# Side-chain swaps in a minibinder against a carboxymuconolactone decarboxylase family protein

The target, a carboxymuconolactone decarboxylase family protein from Gammaproteobacteria: MSRRAVLADPPNTTPEEPTMSHVSAPGFVDVIRARQPEVGDAVARLFEAAFAPGELPLKIKLLIALAIDAAGRHPNGCLHIADMAREAGATERELDETLAVIAALCGTGGLATASGVFPQLRGAGFGGL

The starting design, a 63-residue minibinder: SLSREQLRAIFRLLKRIFESLGKRHGTDADEYFRAYLEILRERFGEEERAIADALEKIFEEER

Predicted starting complex, target first:
Amino acid sequence: MSRRAVLADPPNTTPEEPTMSHVSAPGFVDVIRARQPEVGDAVARLFEAAFAPGELPLKIKLLIALAIDAAGRHPNGCLHIADMAREAGATERELDETLAVIAALCGTGGLATASGVFPQLRGAGFGGL
Amino acid sequence: SLSREQLRAIFRLLKRIFESLGKRHGTDADEYFRAYLEILRERFGEEERAIADALEKIFEEER
Repeated sequence: MSRRAVLADPPNTTPEEPTMSHVSAPGFVDVIRARQPEVGDAVARLFEAAFAPGELPLKIKLLIALAIDAAGRHPNGCLHIADMAREAGATERELDETLAVIAALCGTGGLATASGVFPQLRGAGFGGL
Repeated sequence: SLSREQLRAIFRLLKRIFESLGKRHGTDADEYFRAYLEILRERFGEEERAIADALEKIFEEER
């Protein structure tokens, strides 16, 4: 909803830290909603359903999403998804294994896209990739 | 194409990953690295083949 802040701020009654907010509301969903509100809402519902609790733990769904964003050359997505995966319990070794799959199947371009997953590599000159 | 510093950063990331896999599976990380160069040469296009050649040179310098 484009519920702008009125002159008085509405109260924020919802606890923060839903795990899926960064995945479910990237800028393209907002663009879709602005032009076709019902389609944008359906897209948001699809994202929430895809990442909702199911047969796969949330951690695994996020590691899958990390690999997909690496393949798609979305480095900011990789960064945000990796943070969410750690919050959902992904270990550093699980992230290493995920990046190994990315390297094997997506080549060095996909691996470089995912390099921000590790903070020690974020300054390594991949910003222009 | 990639700068030399970007190639070195890719090399460091590959080394981290293959050392992690090697610890888990009891395999020398160098074996994984050599296998990966062949993956780059066979599964992807010309750009990745050129990158594999460049990474191989860095790998030999670091030995």

The site was a mostly helical surface running from target Glu92 to Phe126, with a charged patch at one end and largely small or nonpolar residues beyond it. All structures and binding effects described here were computed, and none of the binders was made or assayed. The starting design could not be placed on the target with confidence, and each mutant was built from, and compared with, the best design so far.

## 1. S20T and K23E

Together, S20T and K23E were predicted to boost binding. The binder now took a defined position: in its first helix, Thr20 lay against target Arg93 and Asp96 and hydrogen-bonded to the latter, while Glu23 formed a salt bridge with Arg93. Replacing lysine near an arginine plausibly turned repulsion into attraction, although neither swap was examined alone. Both were kept.

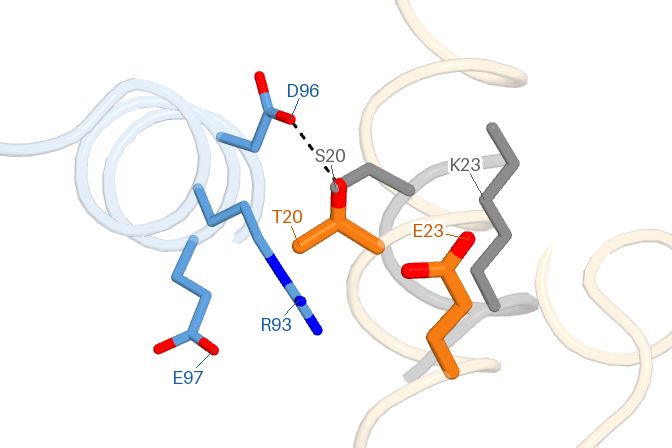
S20T and K23E near target Arg93, Asp96 and Glu97, with old side chains in gray, new ones in orange and target residues in blue. Here and below, any dashes link polar atoms that lie close in one sampled model; a bond that most other predictions lack is treated as absent in the text.

## 2. E23H and E48D

The mutant with E23H and E48D showed essentially unchanged predicted binding. Binder His23 lost the salt bridge to target Arg93. In the third helix, the shorter Asp48 retained hydrogen bonds to target Thr108 but gave up the packing there and the bond to the Gly109 backbone. The lost contacts seemed dispensable in this combination, and neither swap was adopted.

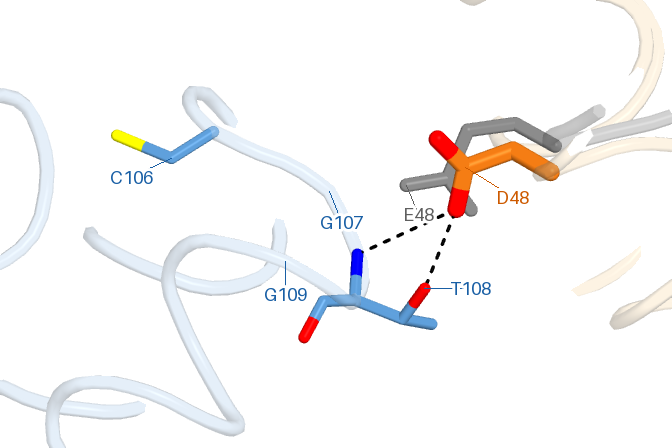
E48D beside target Cys106, Gly107, Thr108 and Gly109.

## 3. Y36M and E48G

Combining Y36M with E48G gave a poorer predicted binder, which had no reliable placement and was dropped. Tyr36, in the binder's second helix, had rested on target Ala103 and hydrogen-bonded to its backbone. Methionine lacks the hydroxyl for that bond, and glycine has no side chain to reach target Thr108 and Gly109, so either loss could have mattered.

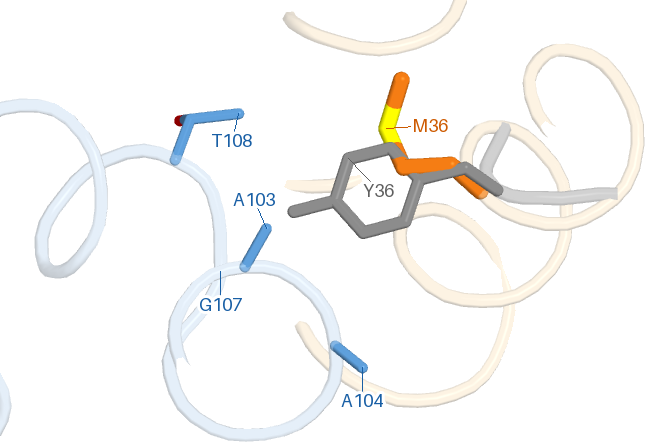
Y36M laid onto the earlier design's pose, near target Ala103, Ala104, Gly107 and Thr108.

## 4. R16Y and E23N

R16Y and E23N were predicted to diminish binding sharply. Binder Arg16, in the first helix, had formed salt bridges with target Glu92 and Asp96 and lain against Phe118, while binder Glu23 had paired with target Arg93. Neutral replacements presumably erased this charge matching, and no dependable complex emerged.

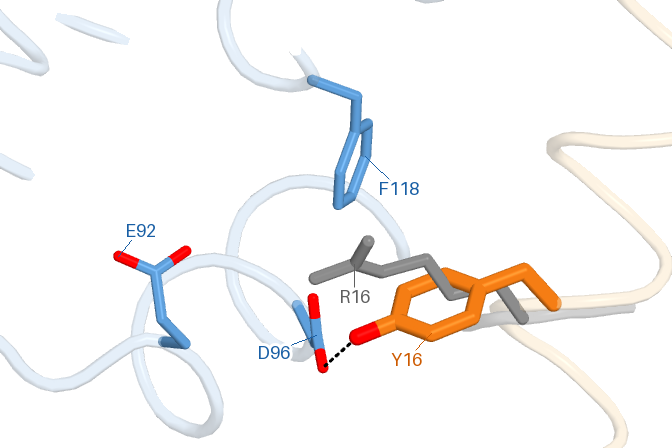
R16Y with target Glu92, Asp96 and Phe118.

## 5. I17V and E48S

The I17V and E48S mutant was a poorer predicted binder, and its position was uncertain. Binder Ile17 had fitted against target Asp96, Leu99 and Ala100. Valine, one carbon smaller, may have underfilled that space, while binder Ser48 may have been too short to reach the target backbone at Thr108 and Gly109.

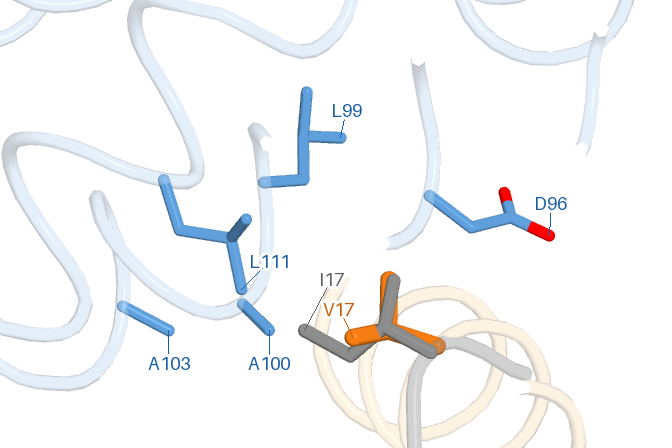
I17V among target Asp96, Leu99, Ala100, Ala103 and Leu111.

## 6. Y36L and E48D

Pairing Y36L with E48D was predicted to diminish binding, and left no clear docking arrangement. Leucine could not reproduce the hydrogen bond from binder Tyr36 to target Ala103. Because E48D had been tolerated in mutant 2, the missing tyrosine was the likelier cause.

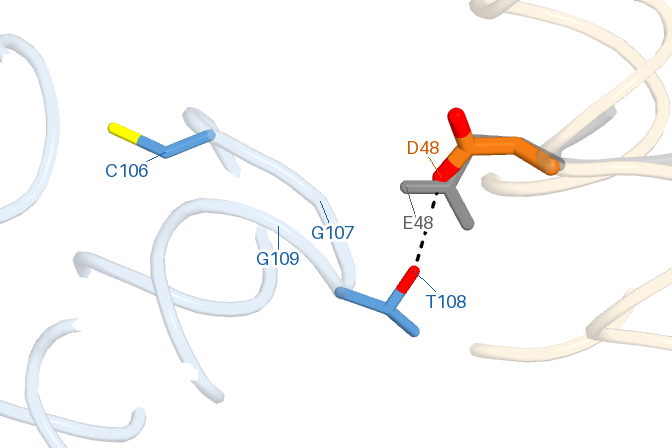
E48D alongside the target segment from Cys106 to Gly109.

## 7. T20R and F44G

With T20R and F44G, the design became a much poorer predicted binder that could not be reliably positioned. Phe44, in a binder loop, had covered target Leu105, Cys106 and Gly107, which glycine could not do. Replacing binder Thr20 also put a long, positive side chain where it might repel target Arg93.

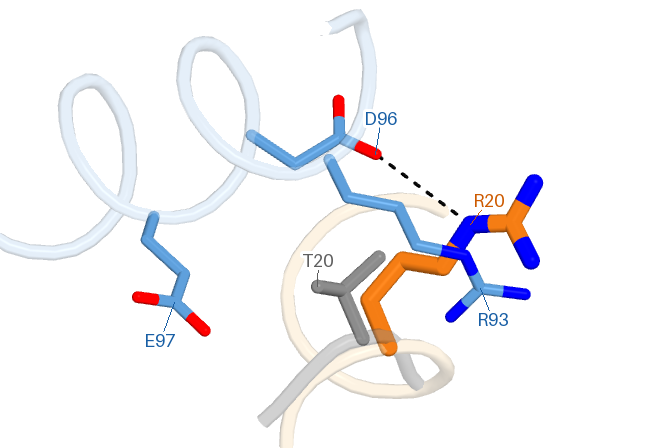
T20R near target Arg93, Asp96 and Glu97.

## 8. L21M and F44W

L21M and F44W yielded a poorer predicted binder. Binder Leu21 had touched target Ala100, and binder Phe44 the stretch from target Leu105 to Gly107. Both replacements were still hydrophobic, suggesting that shape mattered, but the complex was too uncertain to show which fitted badly. Mutant 1 remained the best design so far.

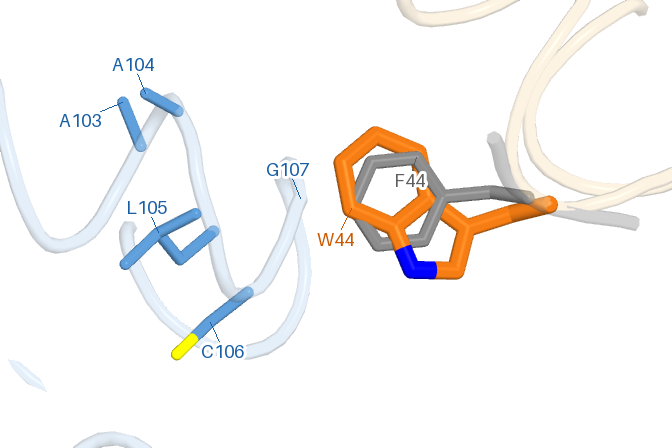
F44W beside the target segment from Ala103 to Gly107.

## 9. L2Y and I39L

The mutant carrying L2Y and I39L was a better predicted binder. Near the binder's amino terminus, Leu2 had contacted target Leu129, whereas Tyr2 lay against Ala112 and Phe126 and hydrogen-bonded to the Thr108 backbone. In the second helix, Leu39 settled onto target Ala104, which isoleucine had only grazed. The added hydroxyl and the altered branching could each have helped, and both swaps were carried forward.

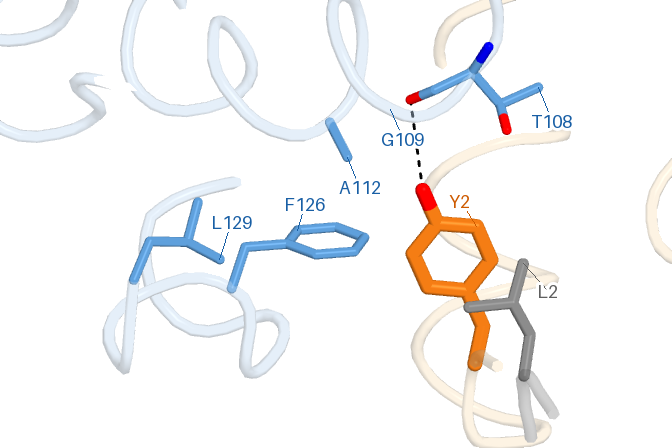
L2Y with target Thr108, Gly109, Ala112, Phe126 and Leu129.

## 10. R16H and L21P

R16H with L21P was predicted to diminish binding greatly. Binder His16 hydrogen-bonded to target Asp96 but lost arginine's salt bridges and its contact with Phe118, while binder Pro21 no longer held against target Ala100. Binder Ile17 and Thr20 also lost their contacts with target Asp96, as might happen if proline distorted the first helix.

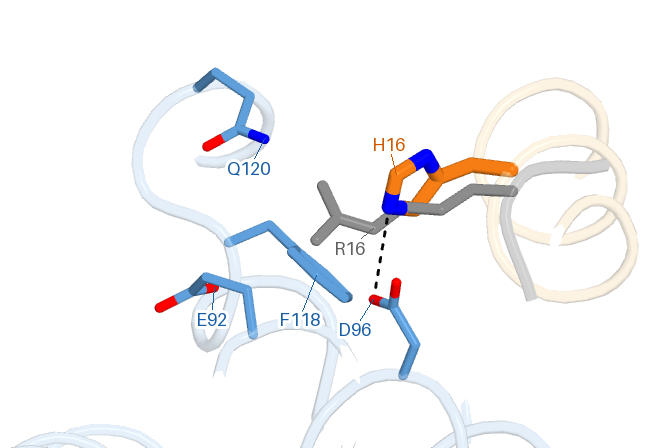
R16H near target Glu92, Asp96, Phe118 and Gln120.

## 11. I10Q and I17V

Introducing I10Q and I17V produced a far poorer predicted binder with no settled position. Binder Ile10, in the first helix, had nestled against target Thr108 and Phe126, where a polar amide would probably be costly to bury. Valine at binder position 17 again accompanied a decline, though its own share remained unknown.

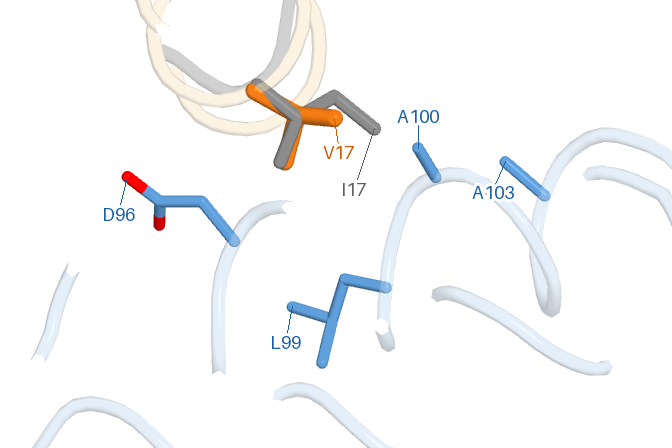
I17V facing target Asp96, Leu99, Ala100 and Ala103.

## 12. I17K and L39W

The swaps I17K and L39W were predicted to diminish binding severely, and no trustworthy complex resulted. Lysine brought a charge to a binder position facing the nonpolar target residues Leu99 and Ala100. Tryptophan may also have been too bulky for the space binder Leu39 occupied against target Ala104.

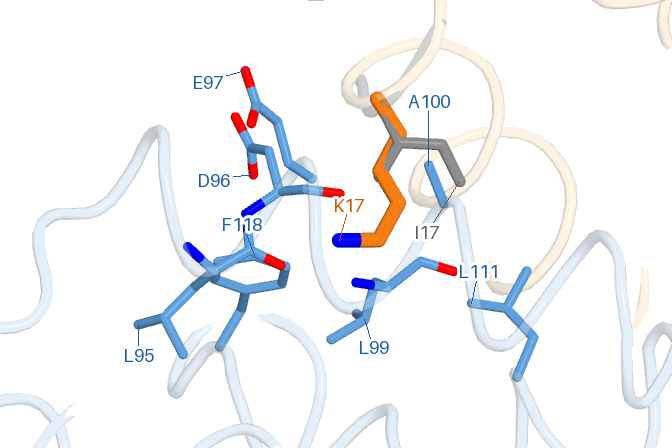
I17K laid onto the earlier design's pose, among target residues including Asp96, Leu99, Ala100 and Leu111.

## 13. Y2K and R16K

Y2K and R16K made a much poorer predicted binder. Binder Lys2 found no lasting contact to replace those of tyrosine. Binder Lys16 still paired with target Asp96 and touched Phe118, but no longer bridged to Glu92. Arginine's broader charged group seemed better able to span these acids, although losing Tyr2 could also explain the decline.

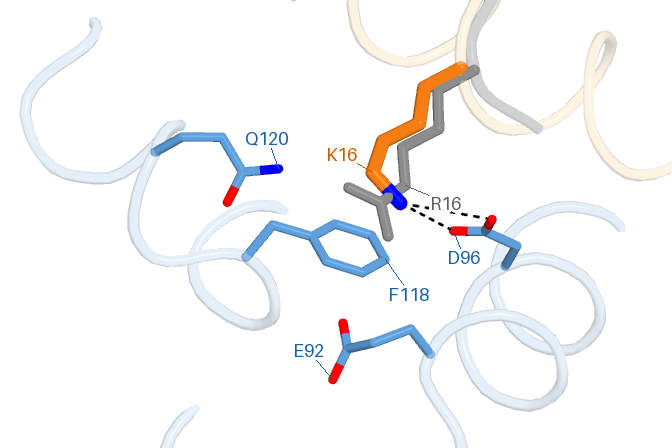
R16K with target Glu92, Asp96, Phe118 and Gln120.

## 14. Y2F and Q6D

Y2F together with Q6D was predicted to diminish binding. Binder Phe2 lay against target Thr108 and Ala112, without tyrosine's backbone hydrogen bond or its contact with Phe126. In the first helix, Asp6 still touched target Phe126 but lost glutamine's bond to the Gly125 backbone. Both swaps removed a hydrogen-bond donor, a likely reason for the result. Mutant 9 stayed the best design so far.

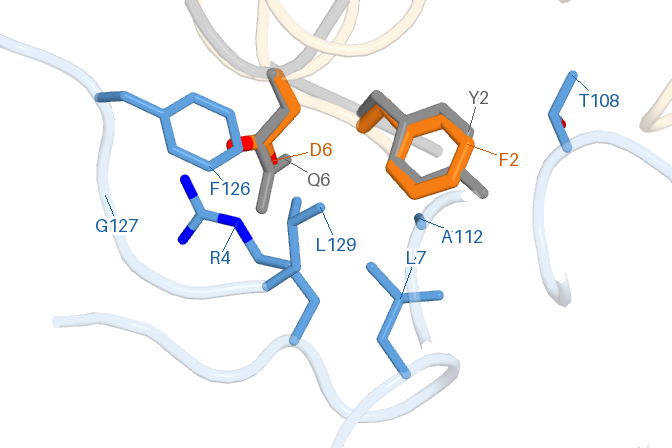
Y2F and Q6D, with the old binder laid onto the new pose, near target residues including Thr108, Ala112 and Phe126.

## 15. I10L and I51A

I10L and I51A gave a better predicted binder. Binder Leu10 kept isoleucine's contacts with target Thr108 and Phe126 and extended to Leu111 and Ala112. In the third helix, Ala51 only brushed target Thr108, on which Ile51 had rested, and binder Tyr2 ceased to touch target Ala112. Leucine's wider nonpolar reach may have outweighed these losses. Both swaps were retained.

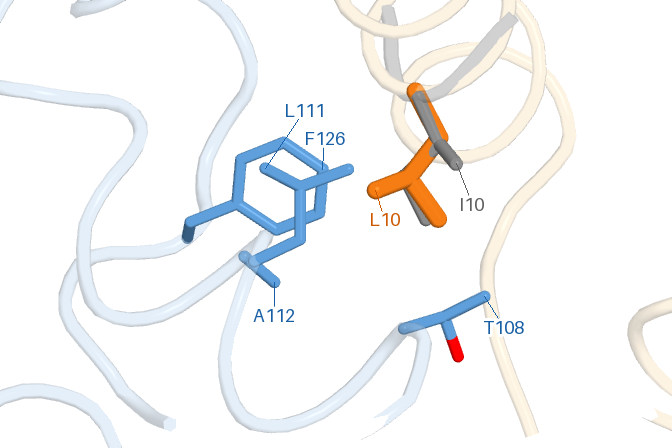
I10L among target Thr108, Leu111, Ala112 and Phe126.

## 16. K15M and E48D

The combination of K15M and E48D was predicted to boost binding, and it was kept. Neither lysine nor methionine at binder position 15 engaged the target consistently. Binder Asp48 held its hydrogen bonds to target Thr108 but lost the bond to Gly109 and the packing against Gly107 and Thr108. Elsewhere, binder Thr20 regained contact with target Arg93, and binder Leu10 parted from target Thr108. These contacts did not readily explain the gain.

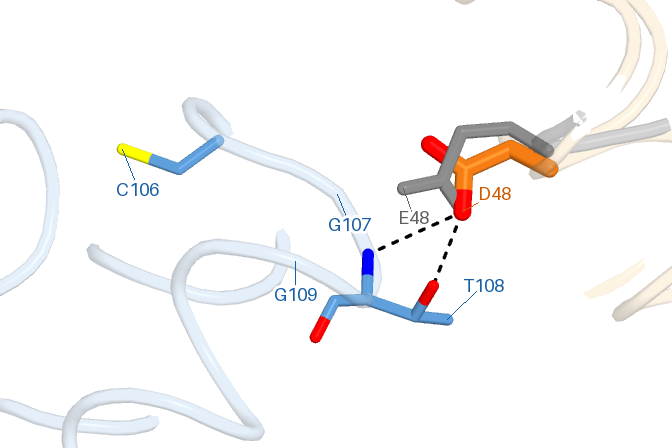
E48D next to target Cys106, Gly107, Thr108 and Gly109.

## 17. E5D and R16E

The E5D and R16E mutant was a far poorer predicted binder and was discarded. Binder position 5 merely skimmed target Ala124 before and after. Binder Glu16 still touched target Asp96, but set a negative charge beside it in place of the salt bridges, making the charge reversal the probable cause.

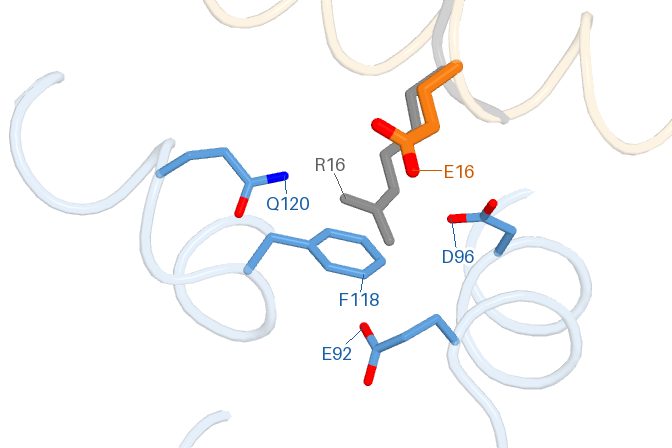
R16E near target Glu92, Asp96, Phe118 and Gln120.

## The resulting design

Mutant 16 was the best overall and a far better predicted binder than the start, with a confidently modelled interface. It carried L2Y, I10L, K15M, S20T, K23E, I39L, E48D and I51A.

Its sequence: SYSREQLRALFRLLMRIFETLGERHGTDADEYFRAYLELLRERFGEEDRAAADALEKIFEEER

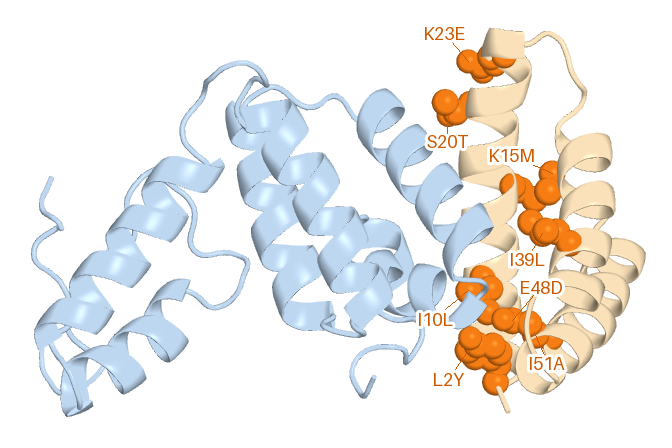
The whole final complex, with the target in pale blue, the binder in pale orange and side chains that differ from the start as orange spheres.

## What the target wanted from a binder

At the target's charged patch, the predictions favored complementary partners: binder Arg16 for target Glu92 and Asp96, and binder Thr20 for a hydrogen bond to Asp96. Binder Glu23 and Arg24 paired with target Arg93 and Glu97, respectively, though the former seemed dispensable and the latter was never varied.

Across the nonpolar surface, they favored well-fitted aliphatic side chains at binder Leu10, Ile17, Leu21 and Leu39, alongside the unvaried Leu13, with Phe44 covering target Leu105 to Gly107. They also favored side chains that hydrogen-bonded to the target backbone: binder Tyr2, Gln6, Tyr36 and an acid at position 48.

Because swaps came in pairs, these individual preferences were inferences. The predictions argued against replacing binder Arg16, placing polar or charged groups at positions 10 and 17, removing the backbone-binding groups, putting proline in the first helix, or introducing tryptophan at positions 39 and 44.